Fitting a nanobody to an archaeal antitoxin

The target, an antitoxin from candidate division MSBL1, offers a largely helical surface where aromatic and aliphatic side chains lie among charged ones. A binder has to cover the greasy parts without burying an unpartnered charge or crowding a helix. Every structure and binding effect here is a model's prediction, not an experimental finding.

The target sequence is: MSETVERGGEIRKDPNICDGAPVVEGTRTRVLDIVIAFEHEGLSPDEIVDRYPQLDLGDVHSALSYYYKNVEEIKEALRKKDELWAEK

The starting nanobody is: EVQLVESGGGLVQTGGSLRLSCTASGSIFNIDNIGWYRQVPGTQYELVAGIHRRGDILYEDSVKGRFTISRDNAKNTLYLQMNSLKPEDTGMYYCAGLDIRRISLSWGQGTQVTVSS

Predicted complex (target, then binder):
Amino acid sequence: MSETVERGGEIRKDPNICDGAPVVEGTRTRVLDIVIAFEHEGLSPDEIVDRYPQLDLGDVHSALSYYYKNVEEIKEALRKKDELWAEK
Amino acid sequence: EVQLVESGGGLVQTGGSLRLSCTASGSIFNIDNIGWYRQVPGTQYELVAGIHRRGDILYEDSVKGRFTISRDNAKNTLYLQMNSLKPEDTGMYYCAGLDIRRISLSWGQGTQVTVSS
């Protein structure tokens, strides 16, 4: 029998955290925050870890994997964010 | 809007191979994340393989070692080489691309892959 200490790296949705948006488990960092840093700001996974001291490299890669697997959800999250800026 | 058109699907026997193509109406290089997704009727889409504009590739676990994603930017074409096909690979295969800056997600109309025993 062995005991394994599980670290973060899972993506979680909790209605009490960021209005249910997908976040890195154990943090309030949204997958969308990581996607924007990666795509818009052009940060490498290592640079993202430097910006978000609560994350490790595995967490960043888990968030990016979630993004690739859930493109419709991420597109909708981006649309909602953009809608706040472009109210007409 | 980028238009995506898939081709190359068909009926093959278990252990066979197919090569899918996805041709874009605009530059495929400018799409941040483009990939192949599949859907068996009555289920949700699942990622099969994706390729990022900067070159990172992600495969779904069940296809690793059997499928290979690639792209030819000069031809605006994304490819999926499918080897050692199994009946569980049966489904409608879609090409989809997300442009983050334009907040634009484009889907092809799909190409059917059917793997018989």
């Amino acid at each position: 029998m062995s005991e394994t200490v599980e670290r973060g790296g899972e993506i979680r949705k909790d209605p009490n955290i960021c209005d249910g948006a997908p976040v890195v488990e154990g943090t309030r960092t949204r997958v969308l925050d990581i996607v924007i840093a990666f795509e818009h700001e052009g940060l490498s996974p290592d640079e993202i870890v430097d910006r978000y001291p609560q994350l490790d490299l595995g967490d960043v890669h888990s968030a990016l994997s979630y993004y690739y697997k859930n493109v419709e959800e991420i597109k909708e999250a981006l649309r909602k964010k953009d809608e706040l800026w472009a109210e007409k | 809007e980028v238009q995506l058109v898939e081709s190359g699907g068909g009926l093959v026997q278990t252990g066979g191979s197919l090569r899918l193509s996805c041709t874009a109406s605009g530059s495929i290089f400018n799409i941040d994340n483009i990939g192949w997704y599949r859907q068996v009727p009555g289920t949700q889409y699942e990622l099969v393989a994706g390729i990022h504009r900067r070159g990172d590739i992600l495969y779904e676990d069940s296809v690793k070692g059997r499928f290979t994603i690639s792209r030819d930017n000069a031809k605006n074409t994304l490819y999926l080489q499918m080897n050692s096909l199994k009946p569980e690979d049966t489904g409608m295969y879609y090409c989809a691309g997300l442009d983050i800056r334009r907040i634009s997600l484009s889907w092809g109309q799909g190409t059917q892959v059917t793997v018989s025993s």

Residues are numbered sequentially along each chain, not by an antibody scheme. Mutations are always in the binder, whose three variable loops are CDR1, CDR2 and CDR3. Each round modifies the best design so far and is compared with it.

Does N33V+R54E+I103L leave predicted binding better or worse than at the start? Far worse, and the model cannot place the variant reliably. In the starting binder, N33 of CDR1 rests on target Y67 and Y68, R54 of CDR2 hydrogen-bonds to the backbone of target F38, and I103 of CDR3 meets target L78, R79 and D82. Glutamate cannot donate arginine's hydrogen bond and brings negative charge toward an acidic area. That makes R54E a suspect, though it is not tested alone.

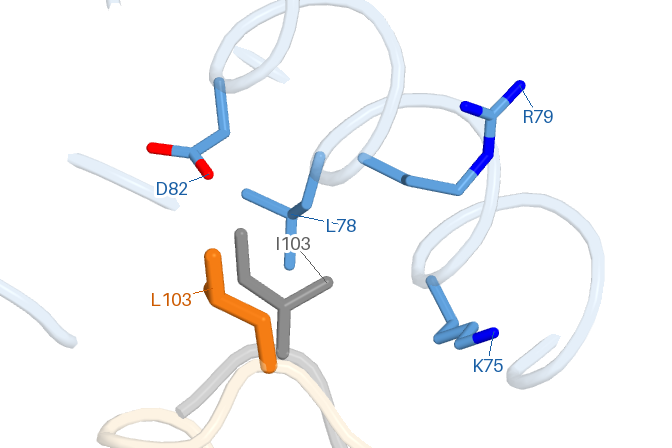
I103L overlaid on the earlier pose near target K75, L78, R79 and D82, with the old side chain gray, the new one orange and target residues blue. These views use one predicted model apiece and draw its polar contacts as dashes; the text follows the consensus of the predictions, so the two can differ.

Consider L105F. Does it raise, lower or preserve predicted binding? It lowers it sharply, leaving no dependable pose. The CDR3 leucine lies against target V71, E72 and K75. Phenylalanine is also hydrophobic, so its larger, rigid ring is the likely difficulty.

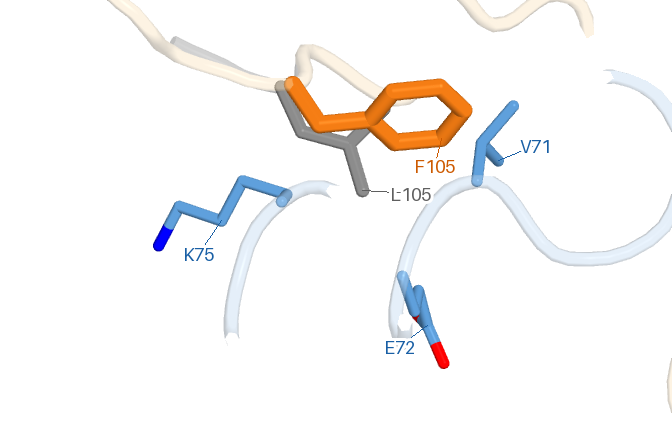
L105F overlaid on the earlier pose, with target V71, E72 and K75.

Is the computed effect of H52Q+L58K+I103T on affinity positive, negative or null? Strongly negative, with the binder's placement uncertain. In CDR2, H52 touches target F38 and hydrogen-bonds to target E39, while L58 covers target S65 and Y68. Lysine would put a charge by that tyrosine, and threonine offers target L78 less nonpolar surface, but the effects cannot be separated.

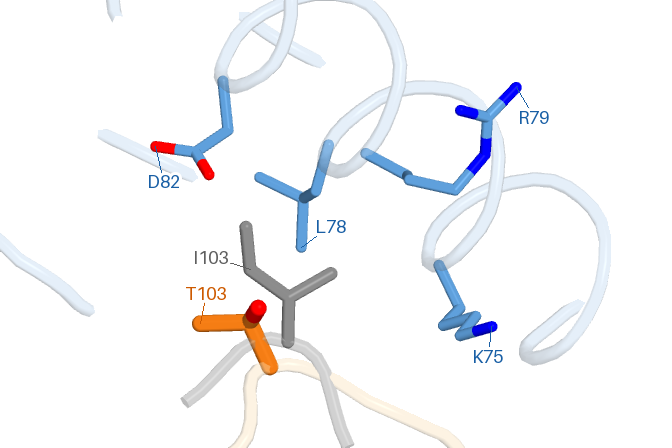
I103T overlaid on the earlier pose, with target K75, L78, R79 and D82.

Up, down or flat: predicted binding after H52L+I100F? Far down, and no convincing complex forms. Leucine gives up the histidine's hydrogen bond to target E39. Phenylalanine adds bulk in CDR3, where I100 sits among target E39, H40, Y67 and L78. Either change could be responsible.

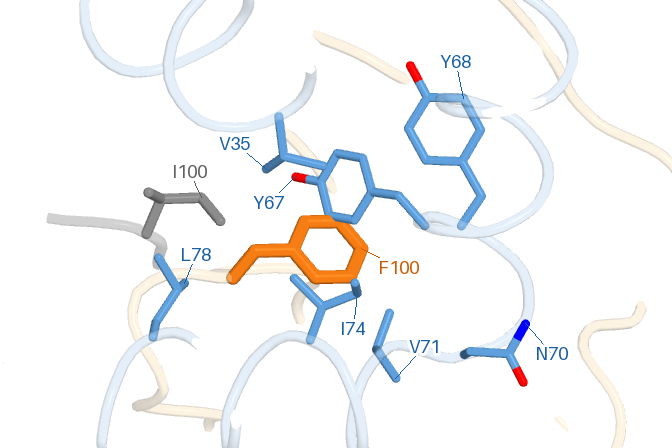
I100F overlaid on the earlier pose, with target residues including V35, Y67, V71 and L78.

Does L58S strengthen modelled binding? No, it becomes much weaker, and the pose is unresolved. Serine is probably too short and polar to replace the leucine's cover over target S65 and Y68.

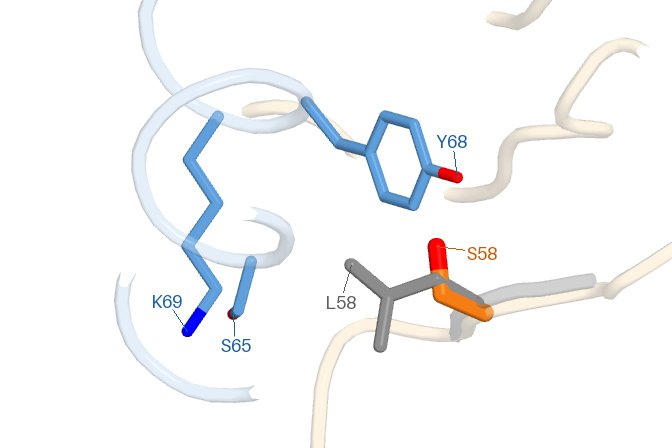
L58S overlaid on the earlier pose, with target S65, Y68 and K69.

True or false: I100V is predicted to outperform the best design so far. False, the two roughly tie. Valine keeps the contacts with target E39, Y67 and L78 but no longer reaches H40, apparently at little cost. The starting design stays.

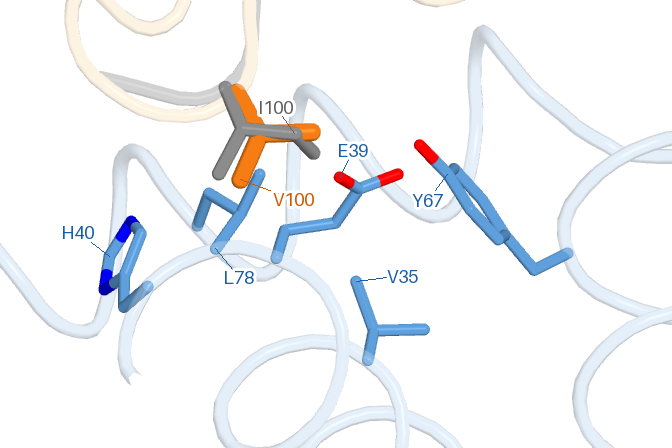
I100V with target V35, E39, H40, Y67 and L78.

Is the binder expected to bind better or worse with I100M+I103W? Much worse, with no trustworthy arrangement of the two proteins. Both CDR3 isoleucines touch target L78. Flexible methionine and bulky tryptophan may fit around it poorly, although neither is tried separately.

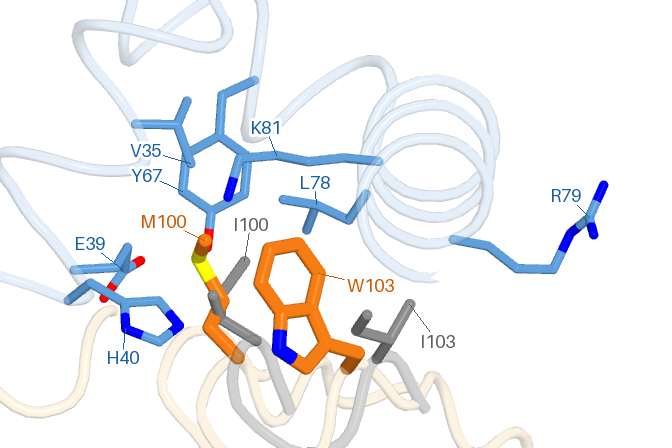
I100M+I103W with target residues including E39, Y67, L78 and R79.

Take H52T+I100S+I103R. Does it raise, lower or preserve computed affinity? It lowers it greatly, and the model finds no settled pose. Besides replacing the histidine beside target E39, it turns two hydrophobic neighbours of target L78 polar. Arginine could in principle pair with target D82, but it would also approach target K75 and R79, which may repel it.

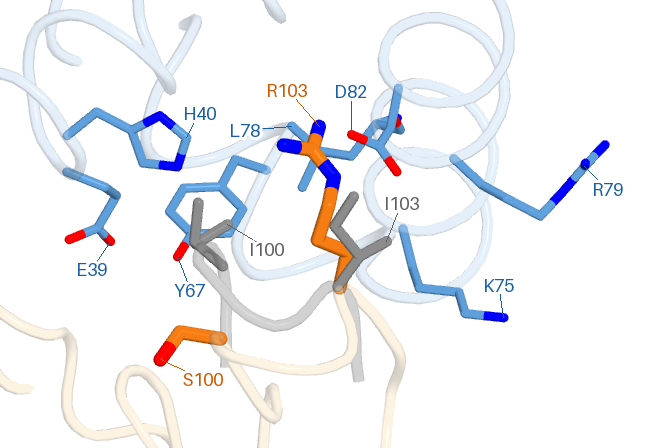
I103R and I100S overlaid on the earlier pose, with target residues including Y67, K75, L78, R79 and D82.

Is the predicted effect of H52V positive, negative or null? Heavily negative, and the binding mode becomes unclear. This isolates binder position 52. Valine cannot hydrogen-bond to target E39, and its branched shape may sit badly beside target F38; the result does not say which matters.

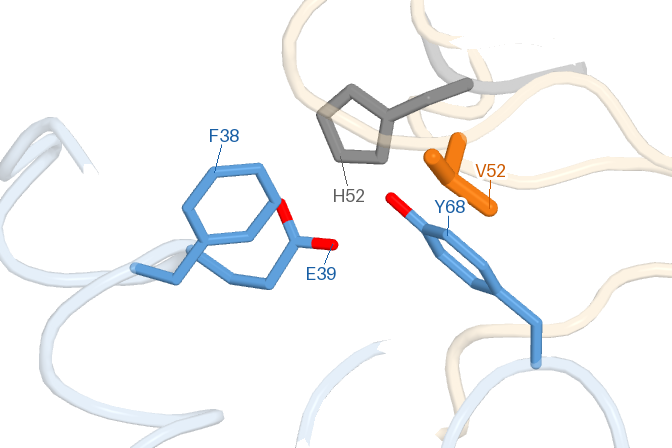
H52V overlaid on the earlier pose, with target F38, E39 and Y68.

Does modelled binding go up, go down or stay flat after H52G+I103N? Up, and this becomes the best design so far. Glycine gives up the histidine's contacts and only grazes target Y68. Binder N103 hydrogen-bonds to target K75 and D82 while still touching L78. Elsewhere, binder D56 gains a hydrogen bond to target Y68, binder L58 reaches target K69, and binder L98 meets target V71.

So the histidine's bond to target E39 is dispensable, at least in this pairing. Perhaps glycine lets CDR2 settle in a way valine does not, but the gain belongs to both mutations together.

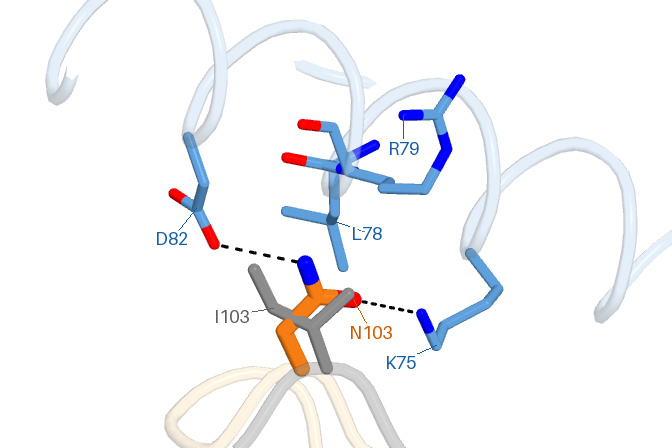
I103N with target K75, L78, R79 and D82.

Does R54Y+S104R strengthen predicted binding? No, it weakens it severely, and the binder has no clear seat. Binder R54 had been hydrogen-bonding to the backbone of target F38 and G42, which tyrosine is unlikely to reproduce. In CDR3, S104 only brushed target K75, so arginine there may bring like charges together.

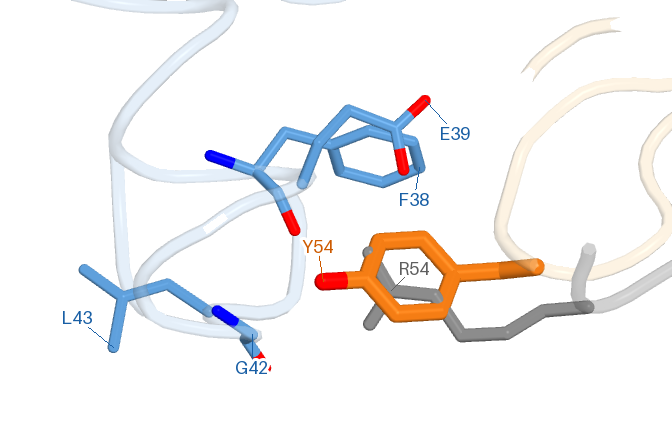
R54Y overlaid on the earlier pose, with target F38, E39, G42 and L43.

True or false: D56G+I100L+S104Q would beat the best design so far in the model. False, it falls far behind and cannot be positioned with confidence. Glycine removes the CDR2 aspartate that bonds to target Y68, leucine reshapes the contact with target V35, E39, Y67 and L78, and glutamine lengthens a side chain near target K75. No single cause stands out.

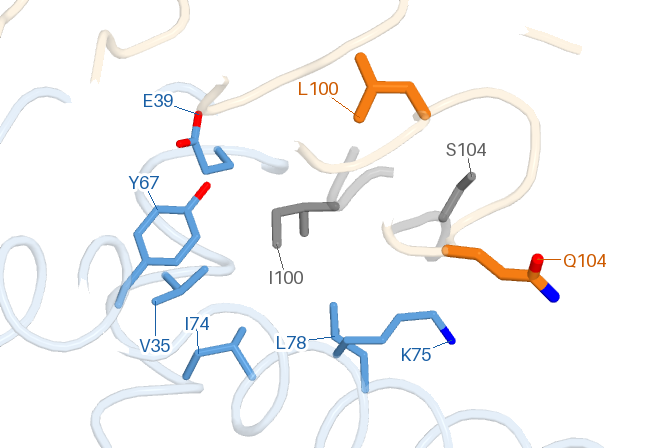
I100L and S104Q overlaid on the earlier pose, with target residues including V35, Y67, K75 and L78.

Will N103F leave predicted binding better or worse? Far worse, with an unreliable pose. The ring cannot make asparagine's hydrogen bonds to target K75 and D82. Yet the starting isoleucine managed without them, so size or shape is the likelier problem.

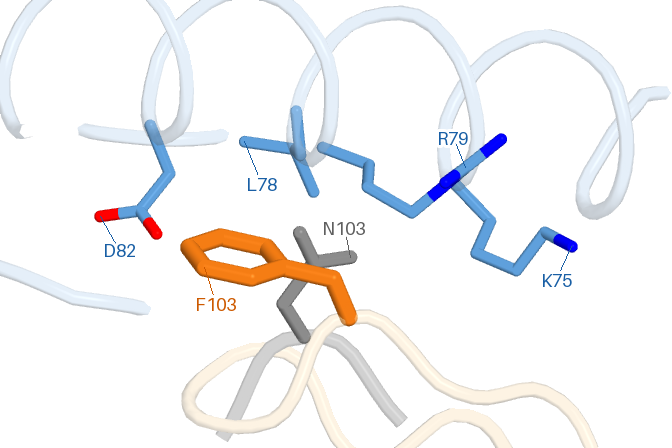
N103F with target K75, L78, R79 and D82.

Consider N33L+I100F+N103I. Is expected affinity raised, lowered or preserved? Raised, and all three mutations are kept. Binder L33 lies on target Y67 and Y68, as asparagine did. Binder F100 leaves target Y67 but adds I36 and H40 to its contacts with V35, E39 and L78. The restored I103 trades hydrogen bonds for packing along target K75, L78, R79 and D82. Some contacts disappear, including binder R101's bond to the backbone of target E39.

Broader hydrophobic contact may explain the gain. I100F also appeared in the unsuccessful pairing with H52L, a reminder that a failed combination does not rule out its members.

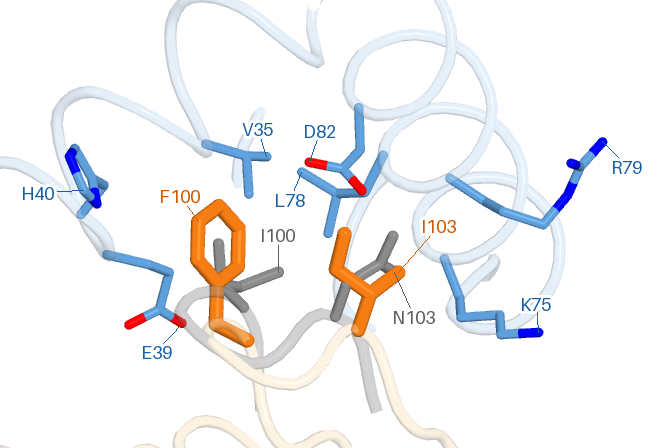
I100F and N103I with target V35, E39, H40, K75, L78, R79 and D82.

Is the modelled effect of N30S+D56V positive, negative or null? Positive, and both mutations carry forward. Position 30 in CDR1 makes no lasting target contact before or after. Binder D56 was by now only skimming target F38 and Y68, whereas valine nestles against both and its backbone hydrogen-bonds to Y68. A nonpolar group between two aromatic rings is the plausible explanation, though N30S could contribute indirectly.

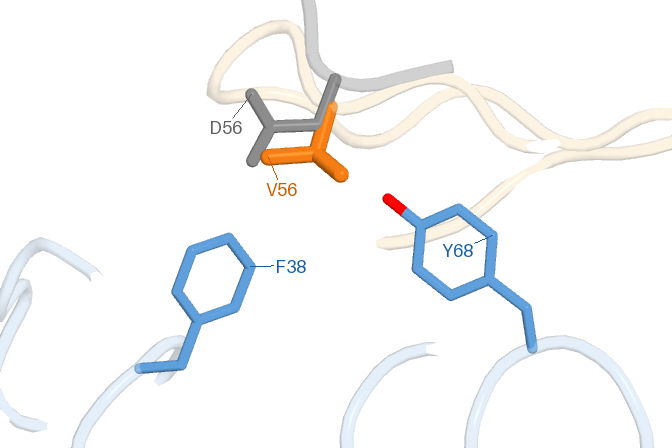
D56V with target F38 and Y68.

Up, down or flat: computed binding after L58I+L98F? About flat, so neither is kept. Binder I58 holds target S65 and Y68 but loses K69. In CDR3, F98 adds target L78 to the leucine's contacts with Y67, V71 and K75. The changes may offset each other, or both may matter little.

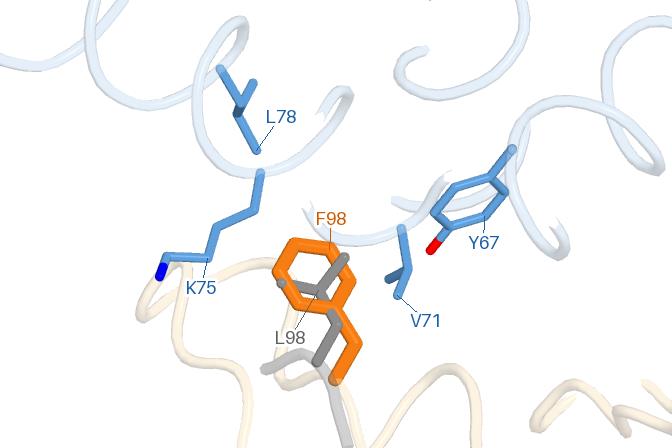
L98F with target Y67, V71, K75 and L78.

Does D32V strengthen predicted binding? Yes, and it is adopted. The CDR1 aspartate sat close to target E39, negative beside negative. Valine packs against that glutamate instead, presumably relieving the repulsion. The loop's contacts shift as well: binder I34 takes over target Y67 and Y68 from binder L33, and target V71 from binder Y37.

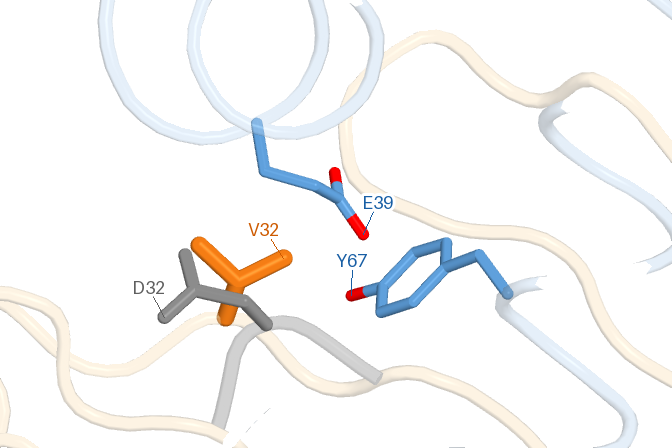
D32V with target E39 and Y67.

This design is the best overall. It carries N30S+D32V+N33L+H52G+D56V+I100F, has a confidently modelled interface, and is predicted to bind far better than the start.

Its sequence is: EVQLVESGGGLVQTGGSLRLSCTASGSIFSIVLIGWYRQVPGTQYELVAGIGRRGVILYEDSVKGRFTISRDNAKNTLYLQMNSLKPEDTGMYYCAGLDFRRISLSWGQGTQVTVSS

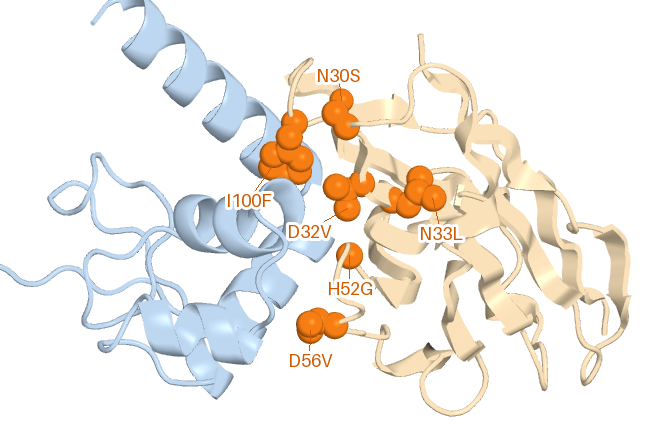
The final complex, with the target pale blue, the binder pale orange and side chains that differ from the start as orange spheres.

The predictions favor hydrophobic cover of a suitable size on this target's helices. Binder I34, V56 and L58, with framework L47, surround target Y68. Binder L98, F100 and I103 gather around target L78, while L105 and framework W107 meet target V71. Position 100 accepts valine and, in the improved design, phenylalanine; position 103 accommodates isoleucine or, alongside G52, asparagine.

Polar contacts complete the modelled interface. Binder Y37 hydrogen-bonds to the backbone of target Y68, binder R53 engages target E39, and binder R54 bonds to the backbone of target G42 and forms a salt bridge with target E47. The predictions favor keeping that arginine and the glycine at 52, although neither is isolated by a single mutation. They argue against aspartate at 32 beside target E39, valine at 52, serine at 58, and phenylalanine at 103 or 105.